Mutating a minibinder against a bacterial transketolase C-terminal domain-containing protein

Target sequence: MTSTDRYQKEEPFKIGKAIKYREGSDITIISTGIMLDESLKAAGELEKQGVSAELLHIHTIKPIDKEAIIASAAKTKHVITVEEHSIIGGLGSAVAEVLSENQPAKLRRIGTNDRFGVSGKMDELLDLFELRAHRIISTANELLGHRVTS

Starting binder: SSSRRRSSRRMKKLLRRAIRYSRKLVQELRQMLRSGKLSSEERDEIREEIDNTNEDIRIFKRSLRS

Predicted structure:
């Protein structure tokens, strides 16, 4: 046996199923598209701050993995969605519908205000709309009530 | 430092996993287009999803190389 314990067990891909990249108990981050990268960074930083963040990545919004969303929200009670260019009704709207009908949770939606697609300047677009790890982190702390009171 | 290197290696492992899943998604979506049971609107949505997923793969590969 040459490479056993570093080998992470990988769930089989199935259309309509979310992929759990991190297990967590304090907050659920749901990402789609290119926002996986920034969401992974944010979850890592949140863990350093003592916040246990679950990260679900959703490849398909239609159909959406209702079971994964419901189970995660039931555990954490706090959900953030992060999207950059969803053209199928939007991740945040789809998640809001699932939660409102099945498992109420506090929800914040991170994305762009515009519905135009990426114009080839991805880094500029991400910076303009603050679609970076720091915004995910600040939103998570705000949602959890971790603001300094003085 | 060694902490930063472990973090980078873990990130790259997860990005490779994301690329593999994204490729499987494209395969499944293309198969759905061939099924012939979809409305015109559904076909347009699936083609757009394929395009977005292929763009994601390109971006993940770029991140993997940096």

Every structure and outcome here is a model's prediction, and none has been checked by experiment.

1. What does S22D, in the binder's first helix, do? Prediction: it scores far above the starting design and becomes the baseline. The start has no reliable binding pose, whereas the mutant docks with D22 grazing target H59. A carboxylate can suit a neighboring histidine, but so light a contact hardly explains the gain.

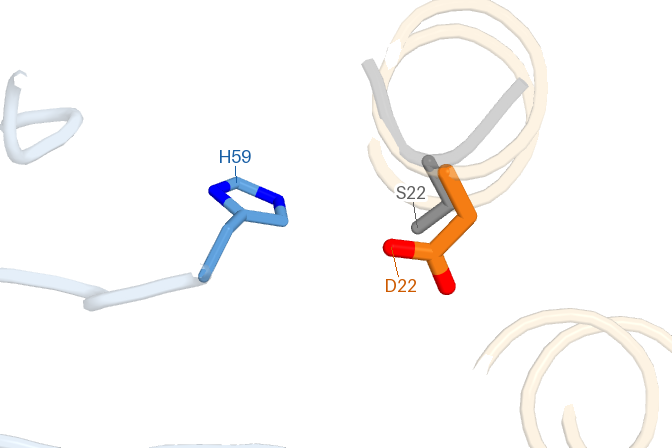
S22D beside target H59; close-ups show old side chains in gray, new ones in orange and target residues in blue. In every panel, a dashed line is a polar contact in that particular model; some don't hold up in repeat predictions, and the text doesn't count them.

2. How does I59F, in the second helix, fare? Prediction: it scores far below the baseline. I59 rests against target I34 and M122, while F59 meets target L125 in a different pose. The bulkier ring, introduced alone, apparently unsettles the original arrangement.

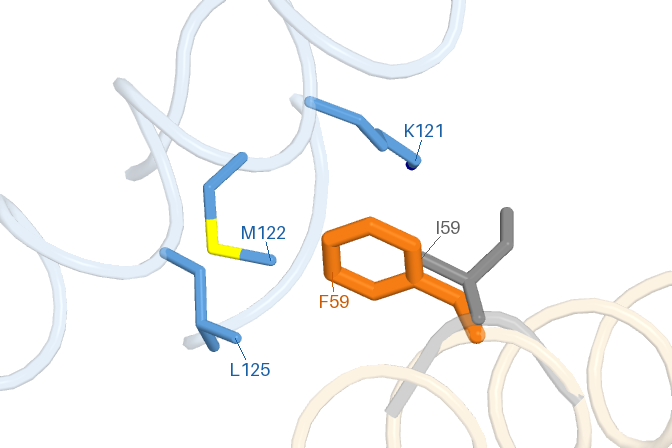
I59F with target K121, M122 and L125, the old binder overlaid on the new pose.

3. What follows from L14M in the first helix? Prediction: the mutant lands far below the baseline. L14 nestles among target Y7, Y21 and L40; the binder now docks differently, with M14 against target I34 and F129. Flexible methionine may hold the original patch less well than branched leucine.

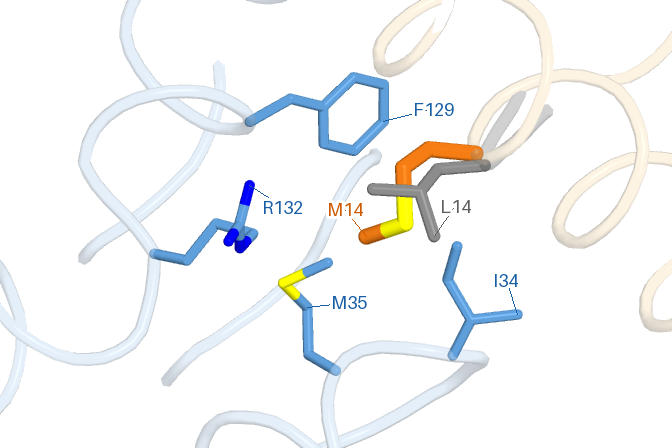
L14M with target I34, M35, F129 and R132, the old binder overlaid on the new pose.

4. What about R10E with L25A, both in the first helix? Prediction: the pair scores far below the baseline. R10 pairs with target D5 and leans on Y7, whereas E10 only brushes target T4. A25 keeps target F13 but loses I15. Charge reversal and lost hydrophobic bulk could each contribute.

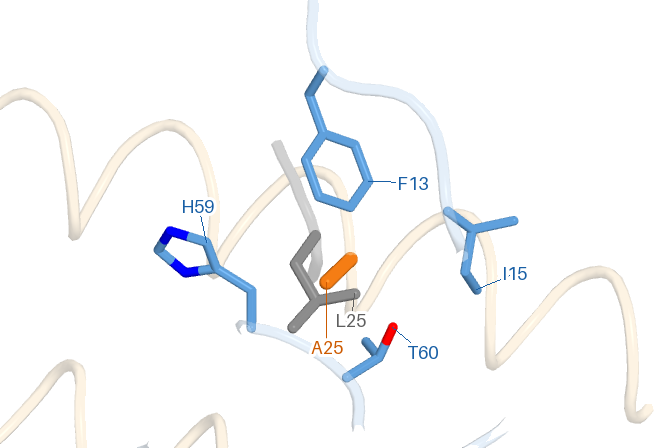
L25A with target F13, I15, H59 and T60.

5. How does D56H, in the second helix, compare? Prediction: it scores level with the baseline, so D56 stays. Both residues lie against target G33 and I34, and histidine replaces a like-charge encounter with target E84 by a hydrogen bond. Losses elsewhere, including binder R10's salt bridge to target D5, may offset that benefit.

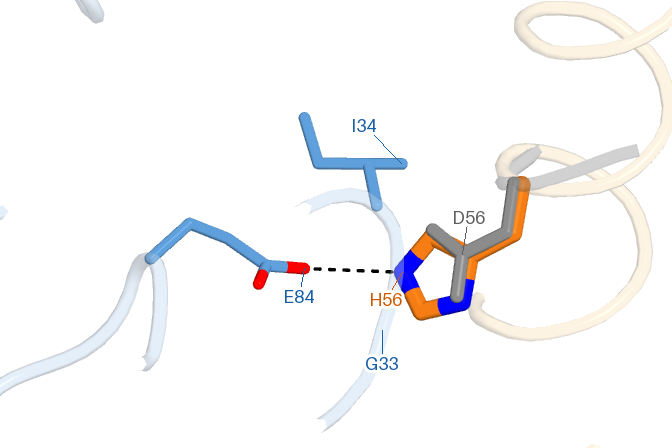
D56H with target G33, I34 and E84.

6. What happens with D22N? Prediction: the score falls far below the baseline. D22 only skims target H59, yet its neutral look-alike leaves no dependable pose. Since serine does likewise, the negative charge probably matters.

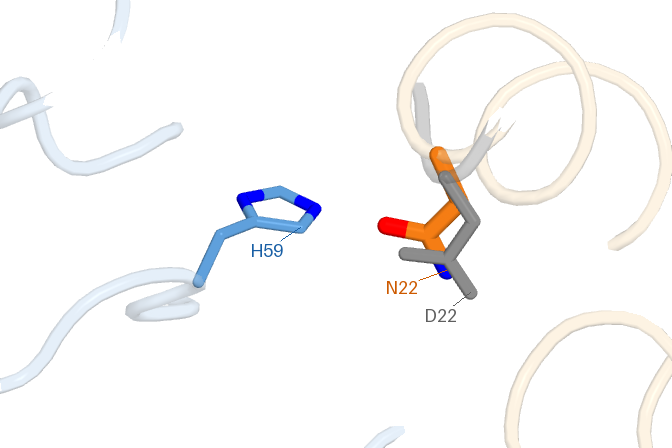
D22N near target H59, the variant overlaid on the earlier pose.

7. What is the effect of Y21L in the binder's first helix? Prediction: it scores far below the baseline. The tyrosine touches target E10, F13, I19, Y21 and H59 and hydrogen-bonds to the backbone of target E11. Leucine lacks both the broad ring and the hydroxyl, which may be why no convincing pose emerges.

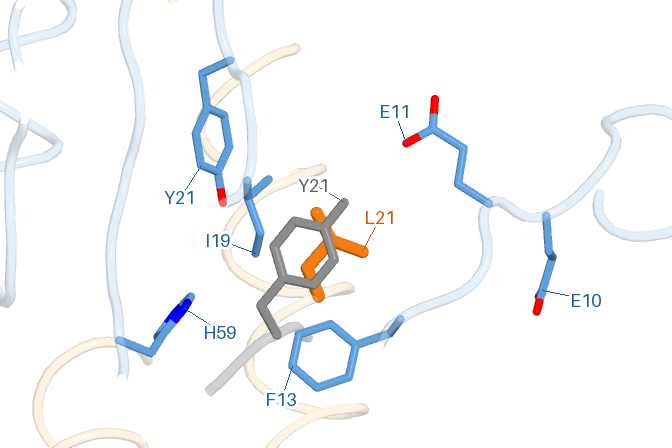
Binder Y21L with target E10, E11, F13, I19, Y21 and H59.

8. What do I59F and S63K do together in the second helix? Prediction: they score above the baseline, and both are carried forward. F59 retains target I34 and M122 and adds L126. S63's hydrogen bond to target D37 gives way to lysine salt bridges with D37 and D123, despite positive K41 and R132 nearby. Given trial 2, K63 seems to hold the pose so that the ring can fit, though S63K is never tried alone.

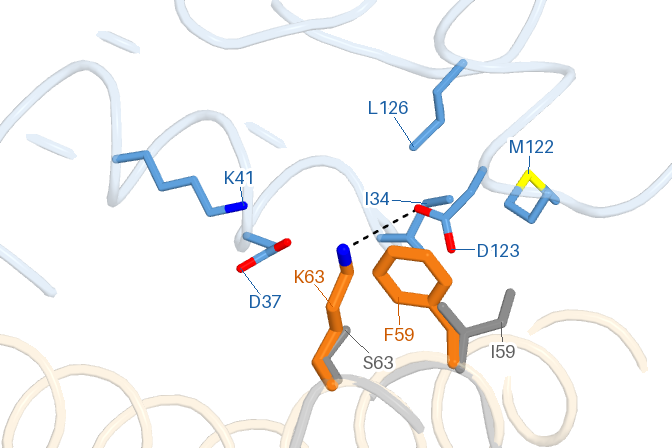
I59F and S63K with target I34, D37, K41, M122, D123 and L126.

9. Where does K63R leave the design? Prediction: it ties with the baseline, and lysine stays. Arginine makes the same salt bridges to target D37 and D123, suggesting that either long, positive side chain serves.

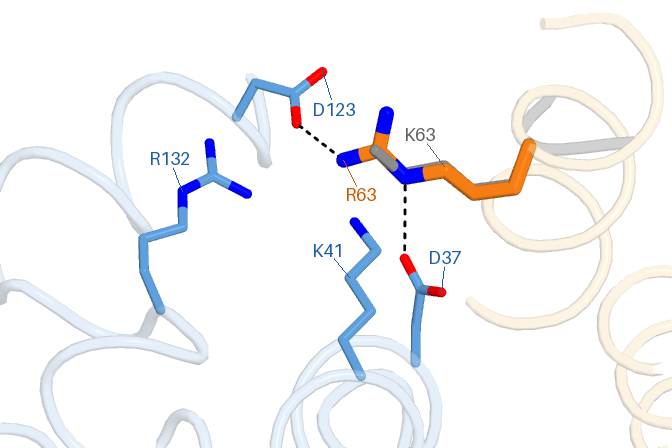
K63R with target D37, K41, D123 and R132.

10. How does D56M combined with F59A perform? Prediction: far below the baseline is where it scores. D56 had adjoined target G33 and I34, and F59 had covered I34, M122 and L126; now the binder cannot be placed with confidence. Removing the ring is a plausible cause, but the mutations are not separated.

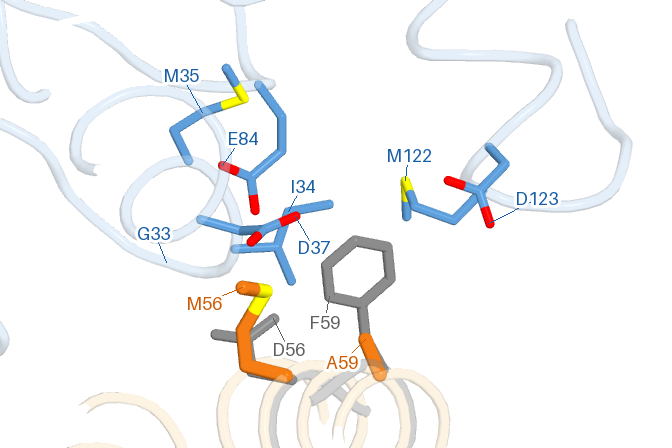
D56M and F59A with target G33, I34, D37, E84 and M122, the variant overlaid on the earlier pose.

11. What comes of L25V? Prediction: it scores below the baseline. Valine keeps target F13 and picks up H59 but loses I15, even as binder D22 gains a hydrogen bond to H59. The shorter side chain probably spans this hydrophobic patch less well.

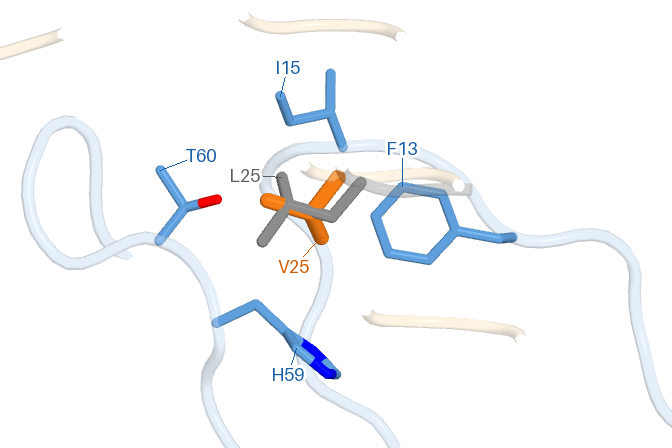
L25V with target F13, I15, H59 and T60.

12. And L14Y? Prediction: this mutant comes in below the baseline. Tyrosine keeps target Y21 and L40 but loses Y7, and binder R10 and R17 lose their contacts with target Y7 and Q8, respectively. Taken with L14M, this suggests a site that prefers leucine's compact shape.

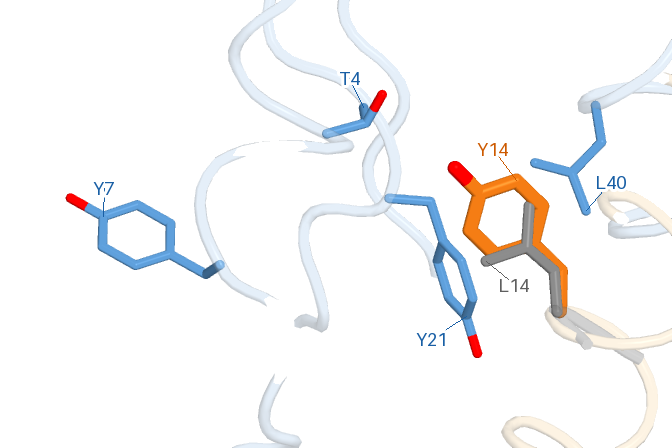
L14Y with target T4, Y7, Y21 and L40.

13. What does L25F bring? Prediction: it scores above the baseline and takes its place. Phenylalanine keeps target F13 and I15 and also reaches H59, which binder Y21 lets go. Binder D22 now hydrogen-bonds to H59, R17 pairs with target E10, and E28 meets target F13. The ring appears to cover a patch that smaller side chains only partly fill.

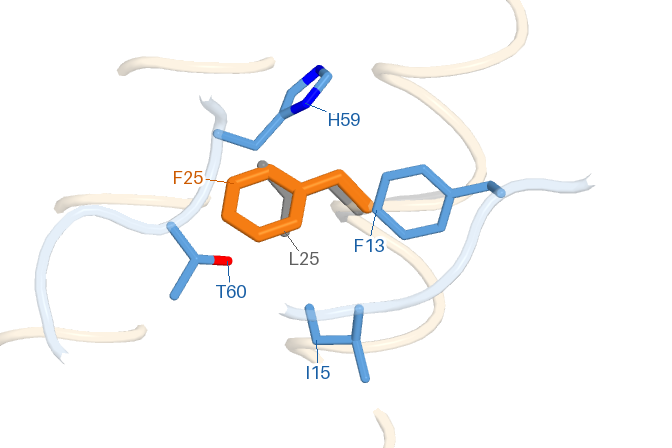
L25F with target F13, I15, H59 and T60.

14. How do R10K and N54Q fare, one in each helix? Prediction: they roughly match the baseline and are not kept. K10 still leans on target Y7 but drops the salt bridge to D5, so that bridge looks dispensable. Neither residue at binder position 54 steadily touches the target.

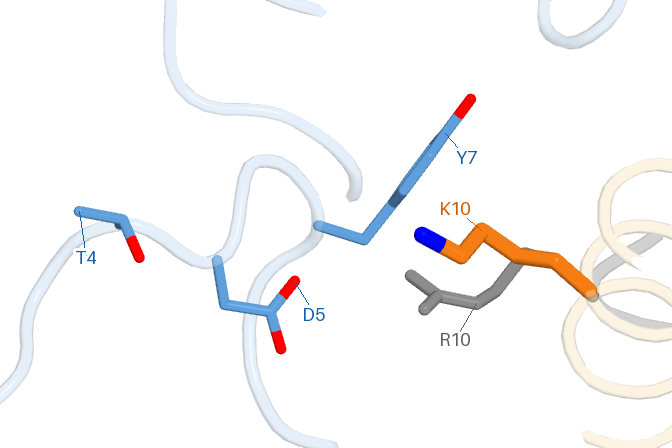
R10K with target T4, D5 and Y7.

15. What about S3P, near the binder's N-terminus? Prediction: the score is essentially unchanged, and serine stays. Neither residue makes lasting target contact, and proline is often tolerated in a helix's opening turn.

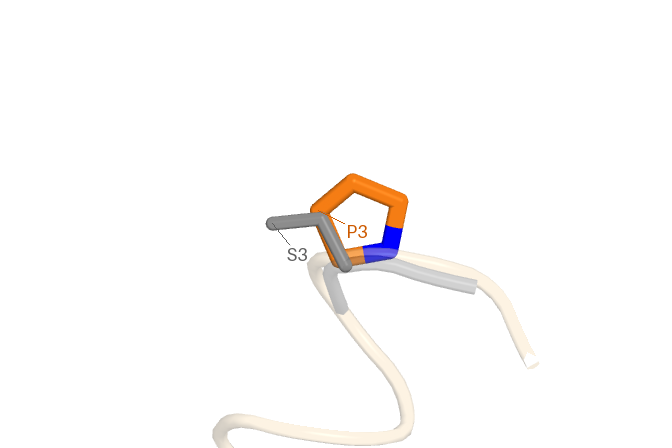
S3P, with no target residue close enough to draw.

16. What results from E45D with K63M in the second helix? Prediction: the combination scores far below the baseline, with no trustworthy pose. E45 has no stable target contact, while K63 pairs with target D37, which methionine cannot do. The lost charge is the likelier cause, although aspartate could also weaken the helix.

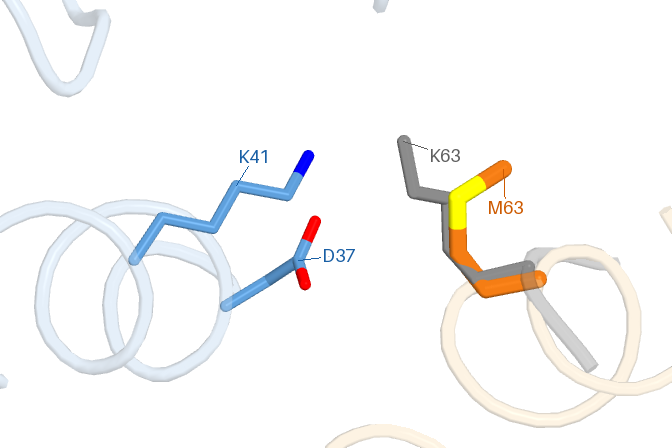
K63M with target D37 and K41, the variant overlaid on the earlier pose.

17. How does R17D, in the first helix, turn out? Prediction: it drops far below the baseline. R17 forms a salt bridge with target E10, lies against target Y21 and hydrogen-bonds to the backbone of target Q8. Aspartate is short and would repel E10, which may explain why the binder finds no settled pose.

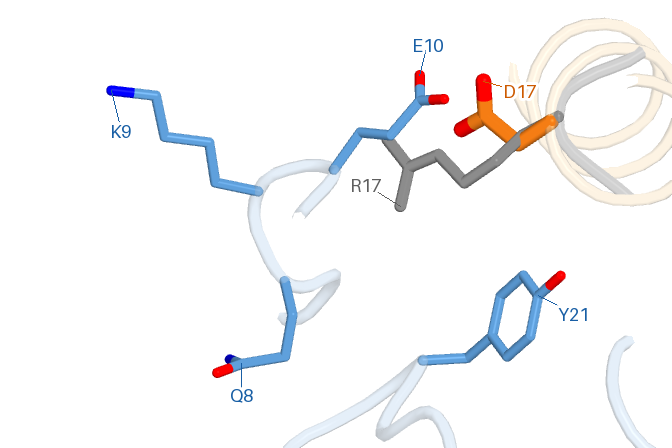
R17D with target Q8, K9, E10 and Y21, the variant overlaid on the earlier pose.

18. What do M32L and N52R do, one in each helix? Prediction: they score about even with the baseline and are left behind. Neither original residue steadily meets the target. L32 grazes target I15 and R52 grazes target H85, apparently too lightly to matter.

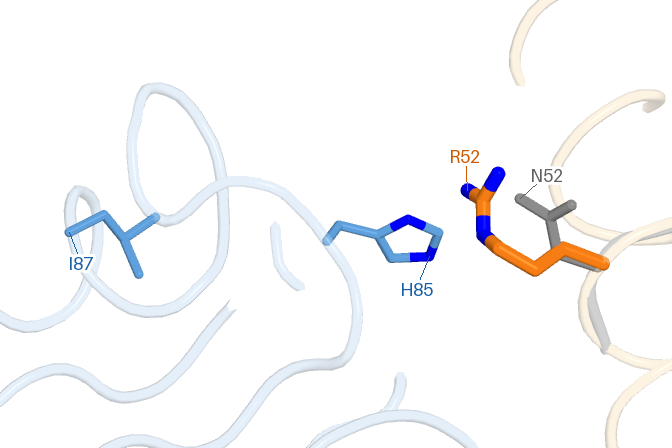
N52R with target H85 and I87.

19. What happens with R30Q in the first helix plus N54Q in the second? Prediction: the score is on a par with the baseline, which stands. Neither position holds a persistent target contact before or after, so these polar swaps have little interface to alter.

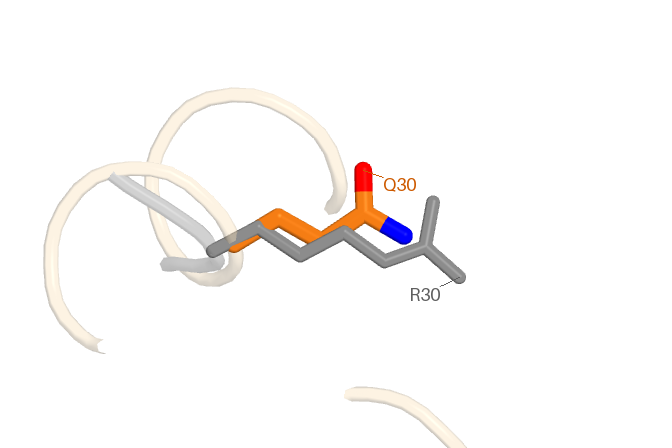
R30Q, with no target residue close enough to draw.

The best design is the baseline from trial 13, carrying S22D, L25F, I59F and S63K. It scores far above the start, and its interface is predicted with confidence.

Final binder: SSSRRRSSRRMKKLLRRAIRYDRKFVQELRQMLRSGKLSSEERDEIREEIDNTNEDIRFFKRKLRS

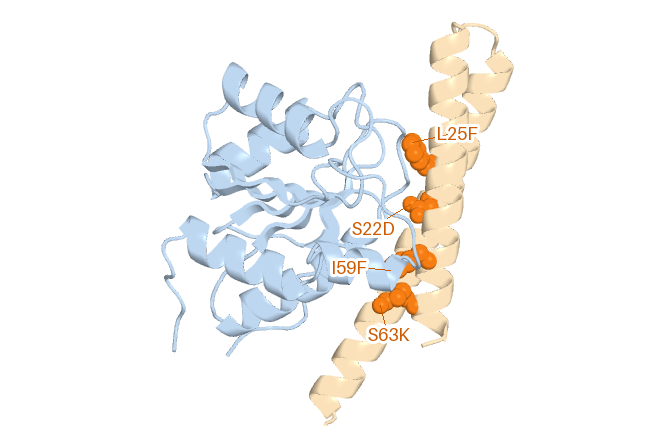
The final complex, with the target pale blue, the binder pale orange and side chains that differ from the start as orange spheres.

On the binder's first helix, the predictions favor leucine at 14 against target Y7, Y21 and L40, tyrosine at 21 against target F13, I19 and the E11 backbone, and phenylalanine at 25 across target F13, I15 and H59. They also favor arginine at 17 facing target E10 and aspartate at 22 beside target H59. Position 10 appears to accept arginine or lysine.

On the second helix, they favor phenylalanine at 59 against target I34 and M122, provided lysine or arginine at 63 pairs with target D37. Binder F60, never varied, adds contact with target I34 and L36, and position 56 accepts aspartate or histidine.

The predictions argue against an acidic residue at binder position 17, a neutral one at 22, methionine or tyrosine at 14, smaller side chains at 21 or 25, and F59 without its positive partner at 63. Shrinking 59 or removing the charge at 63 also looks unfavorable, though each is tried only alongside another mutation. The mutations tried at 3, 30, 32, 52 and 54, outside the main contacts, make little predicted difference.